# A minibinder against the sheet of an 8-oxo-dGTP diphosphatase

A phenylalanine projects from a β-strand of our target, an 8-oxo-dGTP diphosphatase from Myxococcia, and shares that surface with a tryptophan. A 70-residue minibinder lies across both. All structures and binding outcomes here are computed predictions, not measurements.

Target: MRAVSEATLVVVGLVAHGDDRDGAPTWVVTRRGEDTHLPGAWELPGGKVEPGEQPEQALARELHEELGVTLESAAPITFSWHAYPERTVLILFYAVGLSHESPPPTARVAKELRLLNREELLKLEMPPANAPFMRWLENQLP

Starting binder: MTEKELRKIVEEMLKEMFEGEKTFGPPIINPPRLLRALAKAIGKTGGKIDTDEDLEKVKEIIIEEYKKMQ

Co-folded model of the target and the binder:
Amino acid sequence: MRAVSEATLVVVGLVAHGDDRDGAPTWVVTRRGEDTHLPGAWELPGGKVEPGEQPEQALARELHEELGVTLESAAPITFSWHAYPERTVLILFYAVGLSHESPPPTARVAKELRLLNREELLKLEMPPANAPFMRWLENQLP
Amino acid sequence: MTEKELRKIVEEMLKEMFEGEKTFGPPIINPPRLLRALAKAIGKTGGKIDTDEDLEKVKEIIIEEYKKMQ
């Protein structure tokens, strides 16, 4: 019988903002600074769901804190169940629409923010827990 | 969707969840309503799945939460 610990629930957002030079949609990614435990990694913005919080509530809170944006809509698109040595994580990946009145995203927590199109996103080296998201992205039409 | 079809989809989702490294190709596409039900079930149980009984309990909660949504 496998040993299984309690899972941490994490929400992350595929936040659409802007277009590239060819008119293709772009999405927000952020890069951790030197003062975090995983410096230099690119990731989707988001964070842990807190006690008493609903997942979409947590997503709105995290996106506001990290990017200064106002979430209008969120729909889950896929998930990852990933076992780390210290804890299992359920990650929910959301397609996020911003309010028309939202400020543009800025890196309020992370060191750097970029807007990447689908092809650029597919080239990122993300931690293994993001594999289901990367497979989902591969199967979307450009 | 019938309850029988829902149970089958939930079982497939949970199977992929625990057998992930054996799965090649694109992930199973799960509708948003089902993913929300999964999130609620994990929230209610803390994601503690130590035994087959725990897994069955999570499955039943997913089904229950799915049915509550519209």

The two aromatics are target Phe79 and Trp81, covered by Met13, Met17 and Phe18 from the binder's helix 1. Helix 2 crosses the neighboring sheet, and a binder loop reaches target Arg135. Substitutions are always in the binder, and each design is compared with the baseline, the best design so far.

## Helix 3 and the patch around target Pro76

We begin with Asp54Glu, at a helix 3 position with no steady target contact. The binder is now predicted to bind far less readily. Glu54 makes no steady contact either, and binder Pro27 loses target Arg135. The contacts do not explain so large a drop.

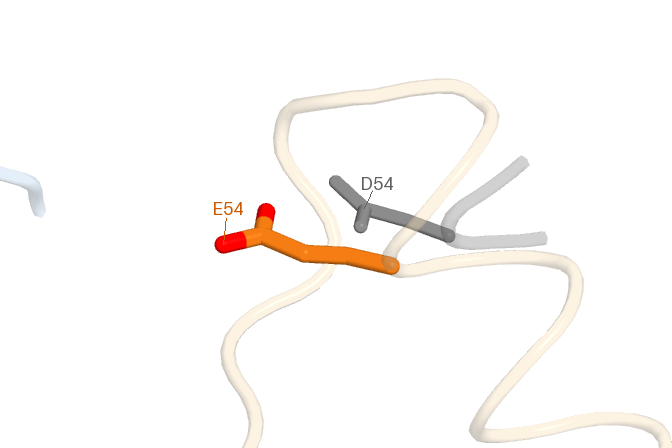
Asp54Glu, with no target residue near enough to draw; close-ups show old side chains in gray, new ones in orange and target residues in blue. Throughout, dashed lines are the polar contacts of just the one model drawn; the text follows the consensus of the predictions, so the two can differ.

Pro27Tyr/Arg36Phe replaces the proline resting on target Arg135 and an arginine that forms a salt bridge with target Glu56, hydrogen-bonds to the Ala74 backbone and lies against Pro76. In silico, affinity declines sharply, and no reliable pose emerges. Phenylalanine can make neither polar interaction, though the tyrosine may share the blame.

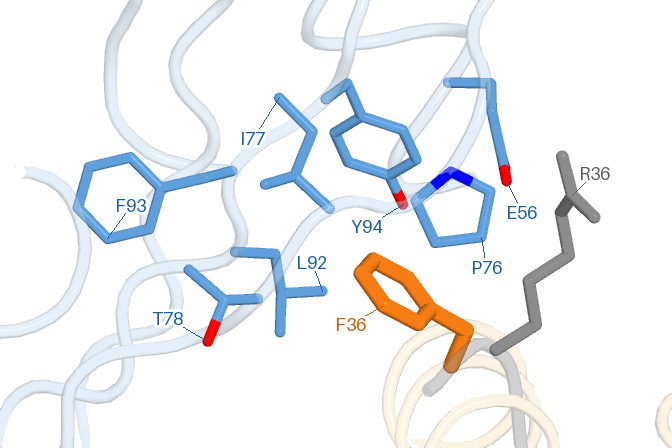
Arg36Phe with target residues including Glu56, Pro76 and Leu92.

In Leu35Gly/Lys48Met, the leucine covers target Pro76 through Phe79, while the lysine only grazes target Glu6. This variant should bind much less tightly, and its placement is uncertain. Glycine removes a central hydrophobic side chain and tends to destabilize helices, making it the likelier culprit.

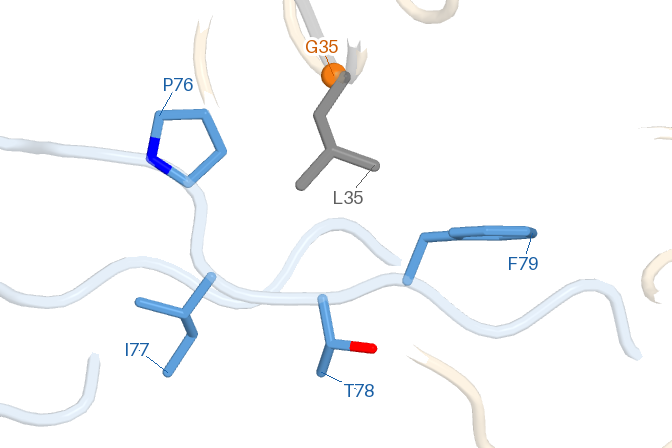
Leu35Gly laid onto the earlier pose, with target Pro76 through Phe79.

## The binder's loops and helix 2

Phe24Asp changes a loop residue that has no lasting target contact. The predicted effect on binding is strongly negative. Asp24 gains no partner, the pose shifts, binder Pro32 leaves target Pro76, and binder Arg36 loses both polar interactions. The effect seems indirect, perhaps through the loop's shape.

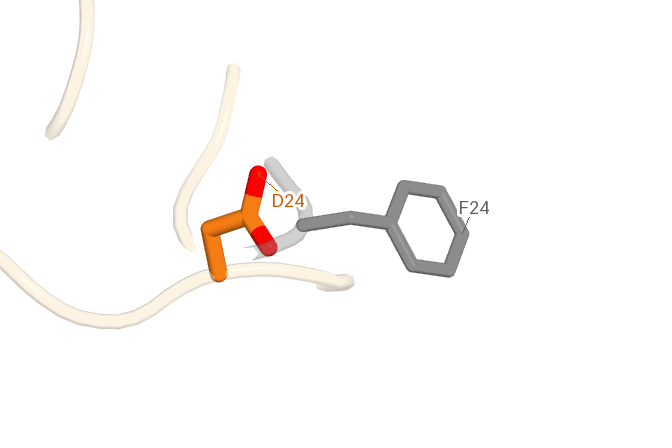
Phe24Asp, with the old binder laid onto the new pose and no target residue in range.

Leu35Trp/Gly47Lys enlarges both the leucine on the target's Phe79 strand and a loop glycine that skims target Ser5 through Ala7 and Trp81. Together they greatly reduce predicted binding, leaving no dependable pose. Either larger side chain could crowd the interface.

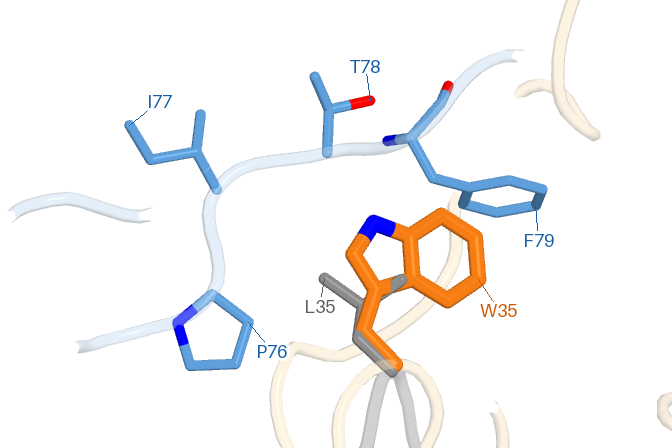
Leu35Trp with target Pro76 through Phe79.

Phe24Asp/Gly43Gln combines the loop aspartate with a change in helix 2; neither original residue holds a steady target contact. The pair appears to favor binding in the model and becomes the baseline. Gln43 packs against target Leu9 and Pro55 and hydrogen-bonds to the Glu53 backbone, although binder Pro27 loses target Arg135. Because Phe24Asp alone fares so poorly, the glutamine probably supplies the gain. Both substitutions are carried forward.

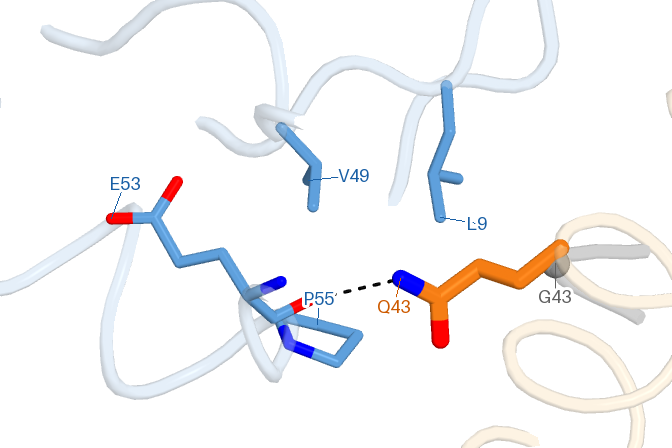
Gly43Gln with target Leu9, Val49, Glu53 and Pro55.

Asn30Leu/Arg36Lys alters a loop asparagine that brushes target Ile77 and Phe79, along with the arginine linking target Glu56, Ala74 and Pro76. The binder is now expected to bind much less readily. Leu30 reaches target Phe79, and the preceding loop gains contacts with target Arg135 and Trp136, but binder Leu35 and Gln43 lose some packing. Lys36 keeps only the salt bridge. This suggests that arginine's guanidinium group offers more than charge, though the substitutions are not separated.

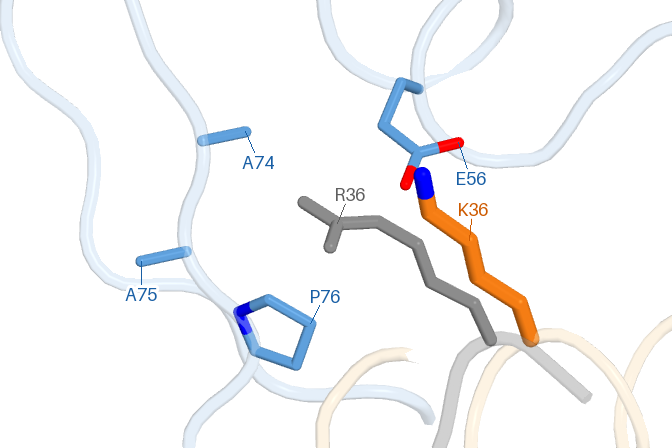
Arg36Lys with target Glu56, Ala74, Ala75 and Pro76.

## Around target Phe79 and Trp81

Met13Val shortens a helix 1 side chain lying on target Phe79. Computed affinity falls far below the baseline. Val13 still touches the ring, but the pose moves, drawing binder Arg36 from target Ala74 and Pro76, and binder Gln43 from target Pro55. Methionine's reach may let both helices sit well at once.

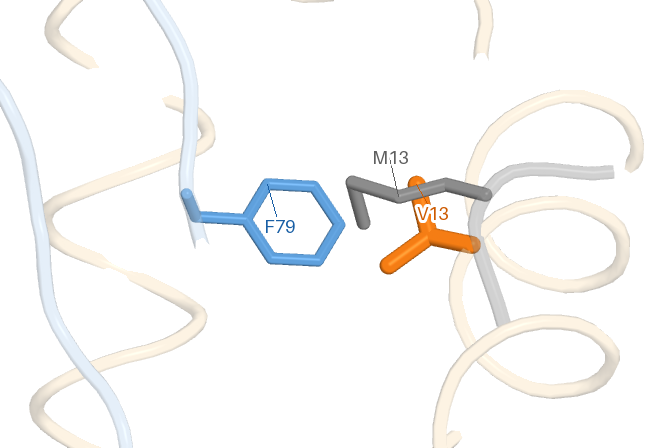
Met13Val with target Phe79.

Asp50Met changes a loop residue in slight contact with target Val4. The variant should bind far less tightly. Met50 merely grazes target Ala3 and Val4, so the contacts offer no clear explanation.

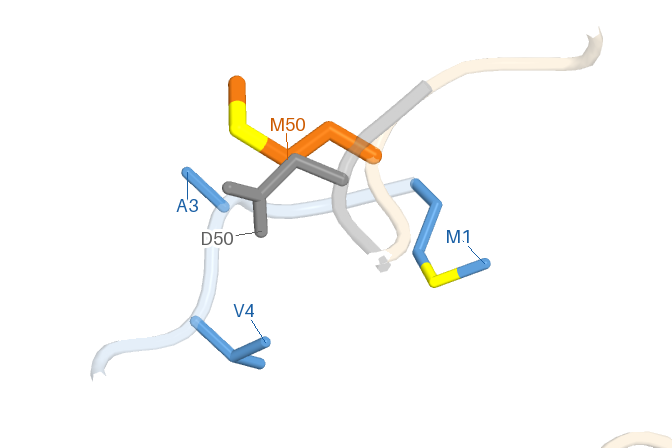
Asp50Met with target Met1, Ala3 and Val4.

Glu16Trp/Gly47Met adds bulk at two marginal positions: the glutamate skims target Phe79, and the glycine target Ala7 and Trp81. The modelled effect on binding is negative. Trp16 packs against target Phe79 and Ser80, and Met47 against target Trp81. However, the binder shifts, its Leu35 losing target Ile77 and Thr78 and its Arg36 the backbone hydrogen bond. New packing at the edge seems to come at the center's expense.

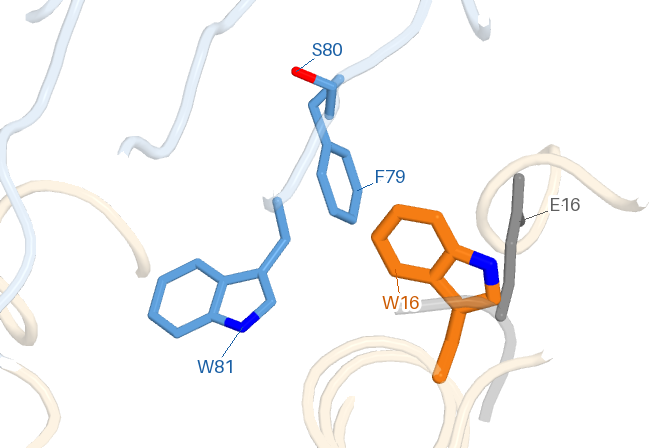
Glu16Trp with target Phe79, Ser80 and Trp81.

Pro32Phe/Ala39Phe puts two rings on helix 2, where the proline rests on target Pro76 and the alanine lightly touches target Leu9, Pro55, Leu90 and Leu92. This reduces predicted binding severely, and no convincing pose is found. The hemmed-in alanine position may lack room for a ring, but either change could be responsible.

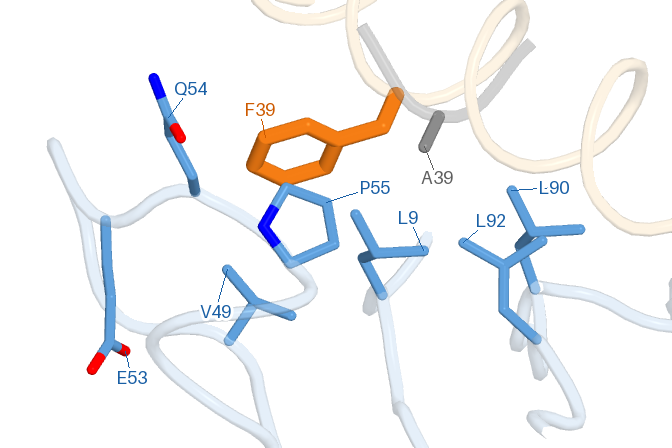
Ala39Phe laid onto the earlier pose, with target residues including Leu9, Pro55, Leu90 and Leu92.

Glu16Asp shortens the glutamate at the fringe of target Phe79. Taken on its own, it appears neutral for predicted binding, and the baseline stays. Asp16 has no steady contact, so that light touch probably contributes little.

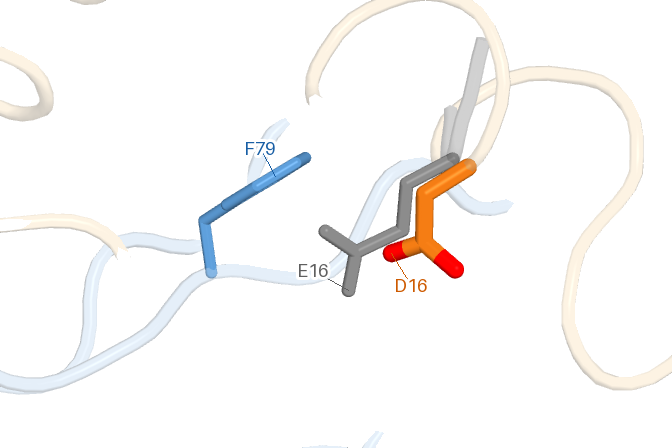
Glu16Asp with target Phe79.

## The helices over the sheet and their connecting loop

Leu35Ile rearranges the side chain covering target Pro76 through Phe79. The binder is now predicted to bind more readily, and this design becomes the baseline. Ile35 gives up target Ile77 but keeps the other three, while binder Ala39 settles onto target Leu92 and binder Ile42 gains target Leu9. The different branching, at unchanged size, apparently seats helix 2 more snugly.

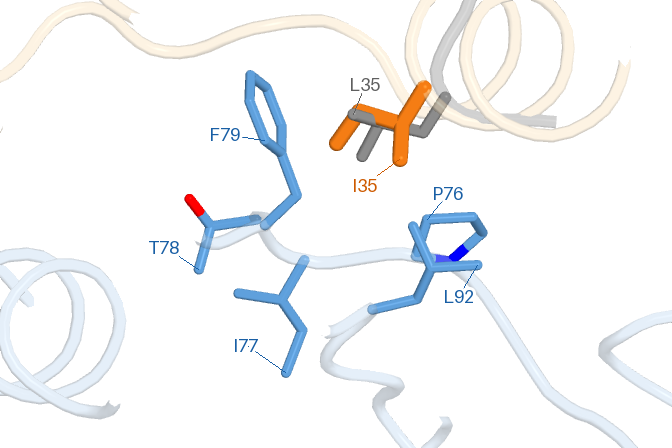
Leu35Ile with target Pro76 through Phe79 and Leu92.

Ile42Val trims a side chain touching target Leu9, Trp81 and Leu90. In silico, affinity is on par with the baseline, which keeps Ile42. Valine loses the tryptophan but holds both leucines, and that seems sufficient.

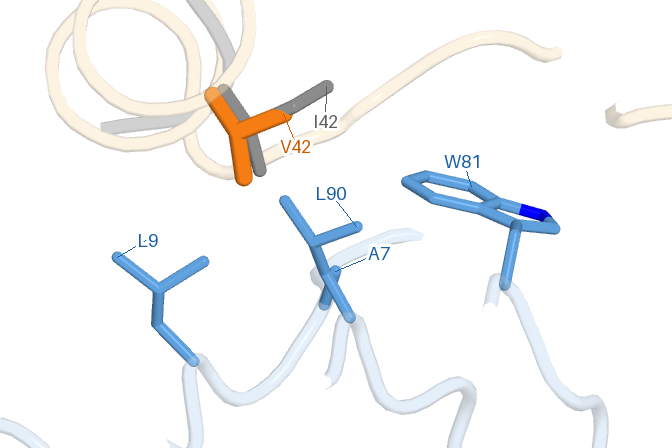
Ile42Val with target Ala7, Leu9, Trp81 and Leu90.

Lys22Pro replaces a loop lysine with no steady target partner. The variant should bind about as well as the baseline and is not carried forward. Pro22 also stays clear of the target, and the loop evidently tolerates its stiffer backbone.

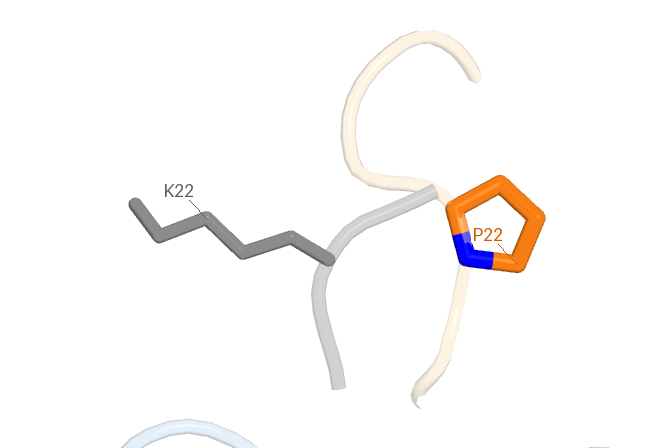
Lys22Pro, with the old binder laid onto the new pose and no target residue nearby.

Ile35Thr/Ile42Tyr changes both isoleucines on the sheet, one over target Pro76, Thr78 and Phe79, the other over target Leu9, Trp81 and Leu90. The predicted effect is negative. Thr35 hydrogen-bonds to the target's Thr78 backbone but leaves Phe79, and Tyr42 lies on target Ala7 and Leu9. In the shifted pose, binder Phe18 loses target Trp81 and the Arg36 salt bridge breaks. The new hydrogen bonds apparently do not repay those losses.

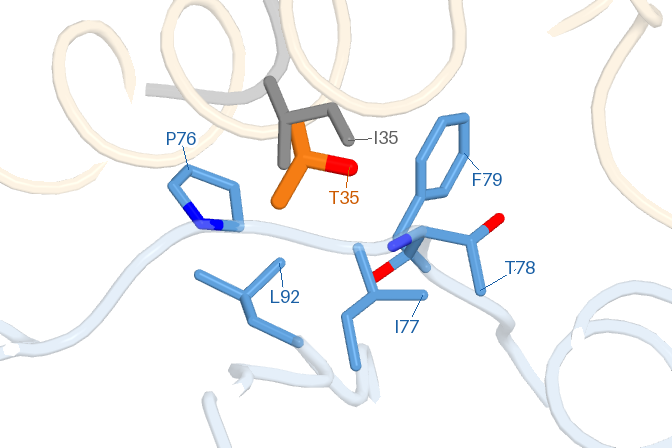
Ile35Thr with target Pro76 through Phe79 and Leu92.

Ala39His/Gln43Val replaces the alanine on target Leu92 and the glutamine contacting target Leu9, Pro55 and Glu53. The pair greatly reduces modelled binding. His39 reaches target Pro76, Leu92 and Tyr94 and hydrogen-bonds to the Thr78 backbone, while Val43 keeps only target Pro55. The binder moves, again losing its Arg36 salt bridge. Bulk at binder position 39, the missing glutamine hydrogen bond, or both may be responsible.

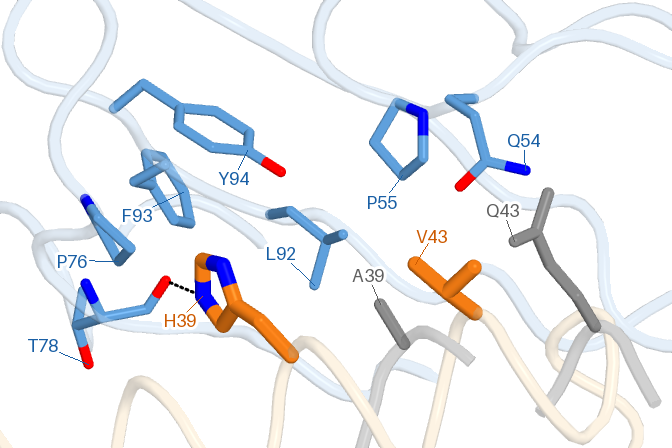
Ala39His/Gln43Val with target residues including Pro55, Pro76, Thr78, Leu92 and Tyr94.

Met13Gln gives the side chain on target Phe79 a polar end at similar length. On its own, it appears to disfavor binding strongly in the model, with no trustworthy pose. Read alongside Met13Val, this suggests that the position needs both reach and nonpolar character.

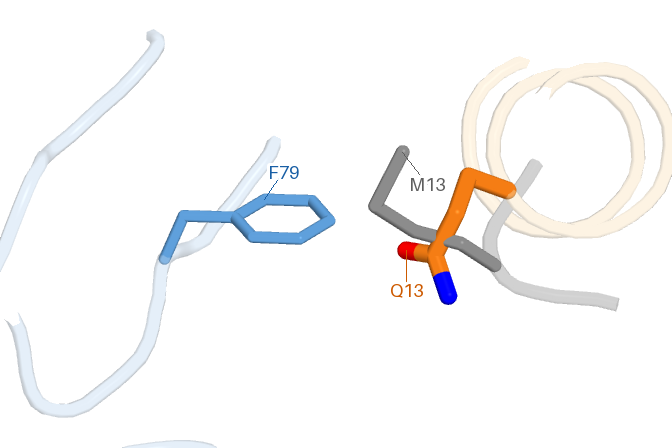
Met13Gln with target Phe79.

## The whole interface

The best design carries Phe24Asp/Leu35Ile/Gly43Gln. It is predicted to bind better than the starting binder, with a confidently modelled interface.

Final binder: MTEKELRKIVEEMLKEMFEGEKTDGPPIINPPRLIRALAKAIQKTGGKIDTDEDLEKVKEIIIEEYKKMQ

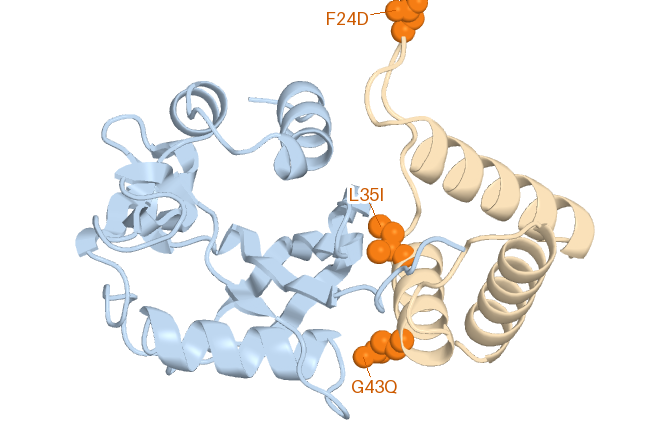
The final complex, with the target pale blue, the binder pale orange and side chains that differ from the start as orange spheres.

The predictions favor nonpolar cover for target Phe79 and Trp81, supplied by binder Met13, Met17, Phe18, Leu38 and Ile49. At position 13, methionine is preferred to both valine and glutamine. Along helix 2 they favor compact hydrophobic side chains: isoleucine over leucine at 35, isoleucine or valine at 42 and, on evidence from paired substitutions only, alanine at 39.

At the rim, the predictions favor long polar side chains that reach the target's backbone: binder Arg36, which links target Ala74 with Glu56, and Gln43, which bonds to target Glu53 while packing on Leu9 and Pro55.

They argue against crowding helix 2 with rings, and against edge contacts that displace the central ones. Binder positions 16 and 22 tolerate some change, but 24, 50 and 54 show that a residue with little or no target contact can still matter greatly to predicted binding.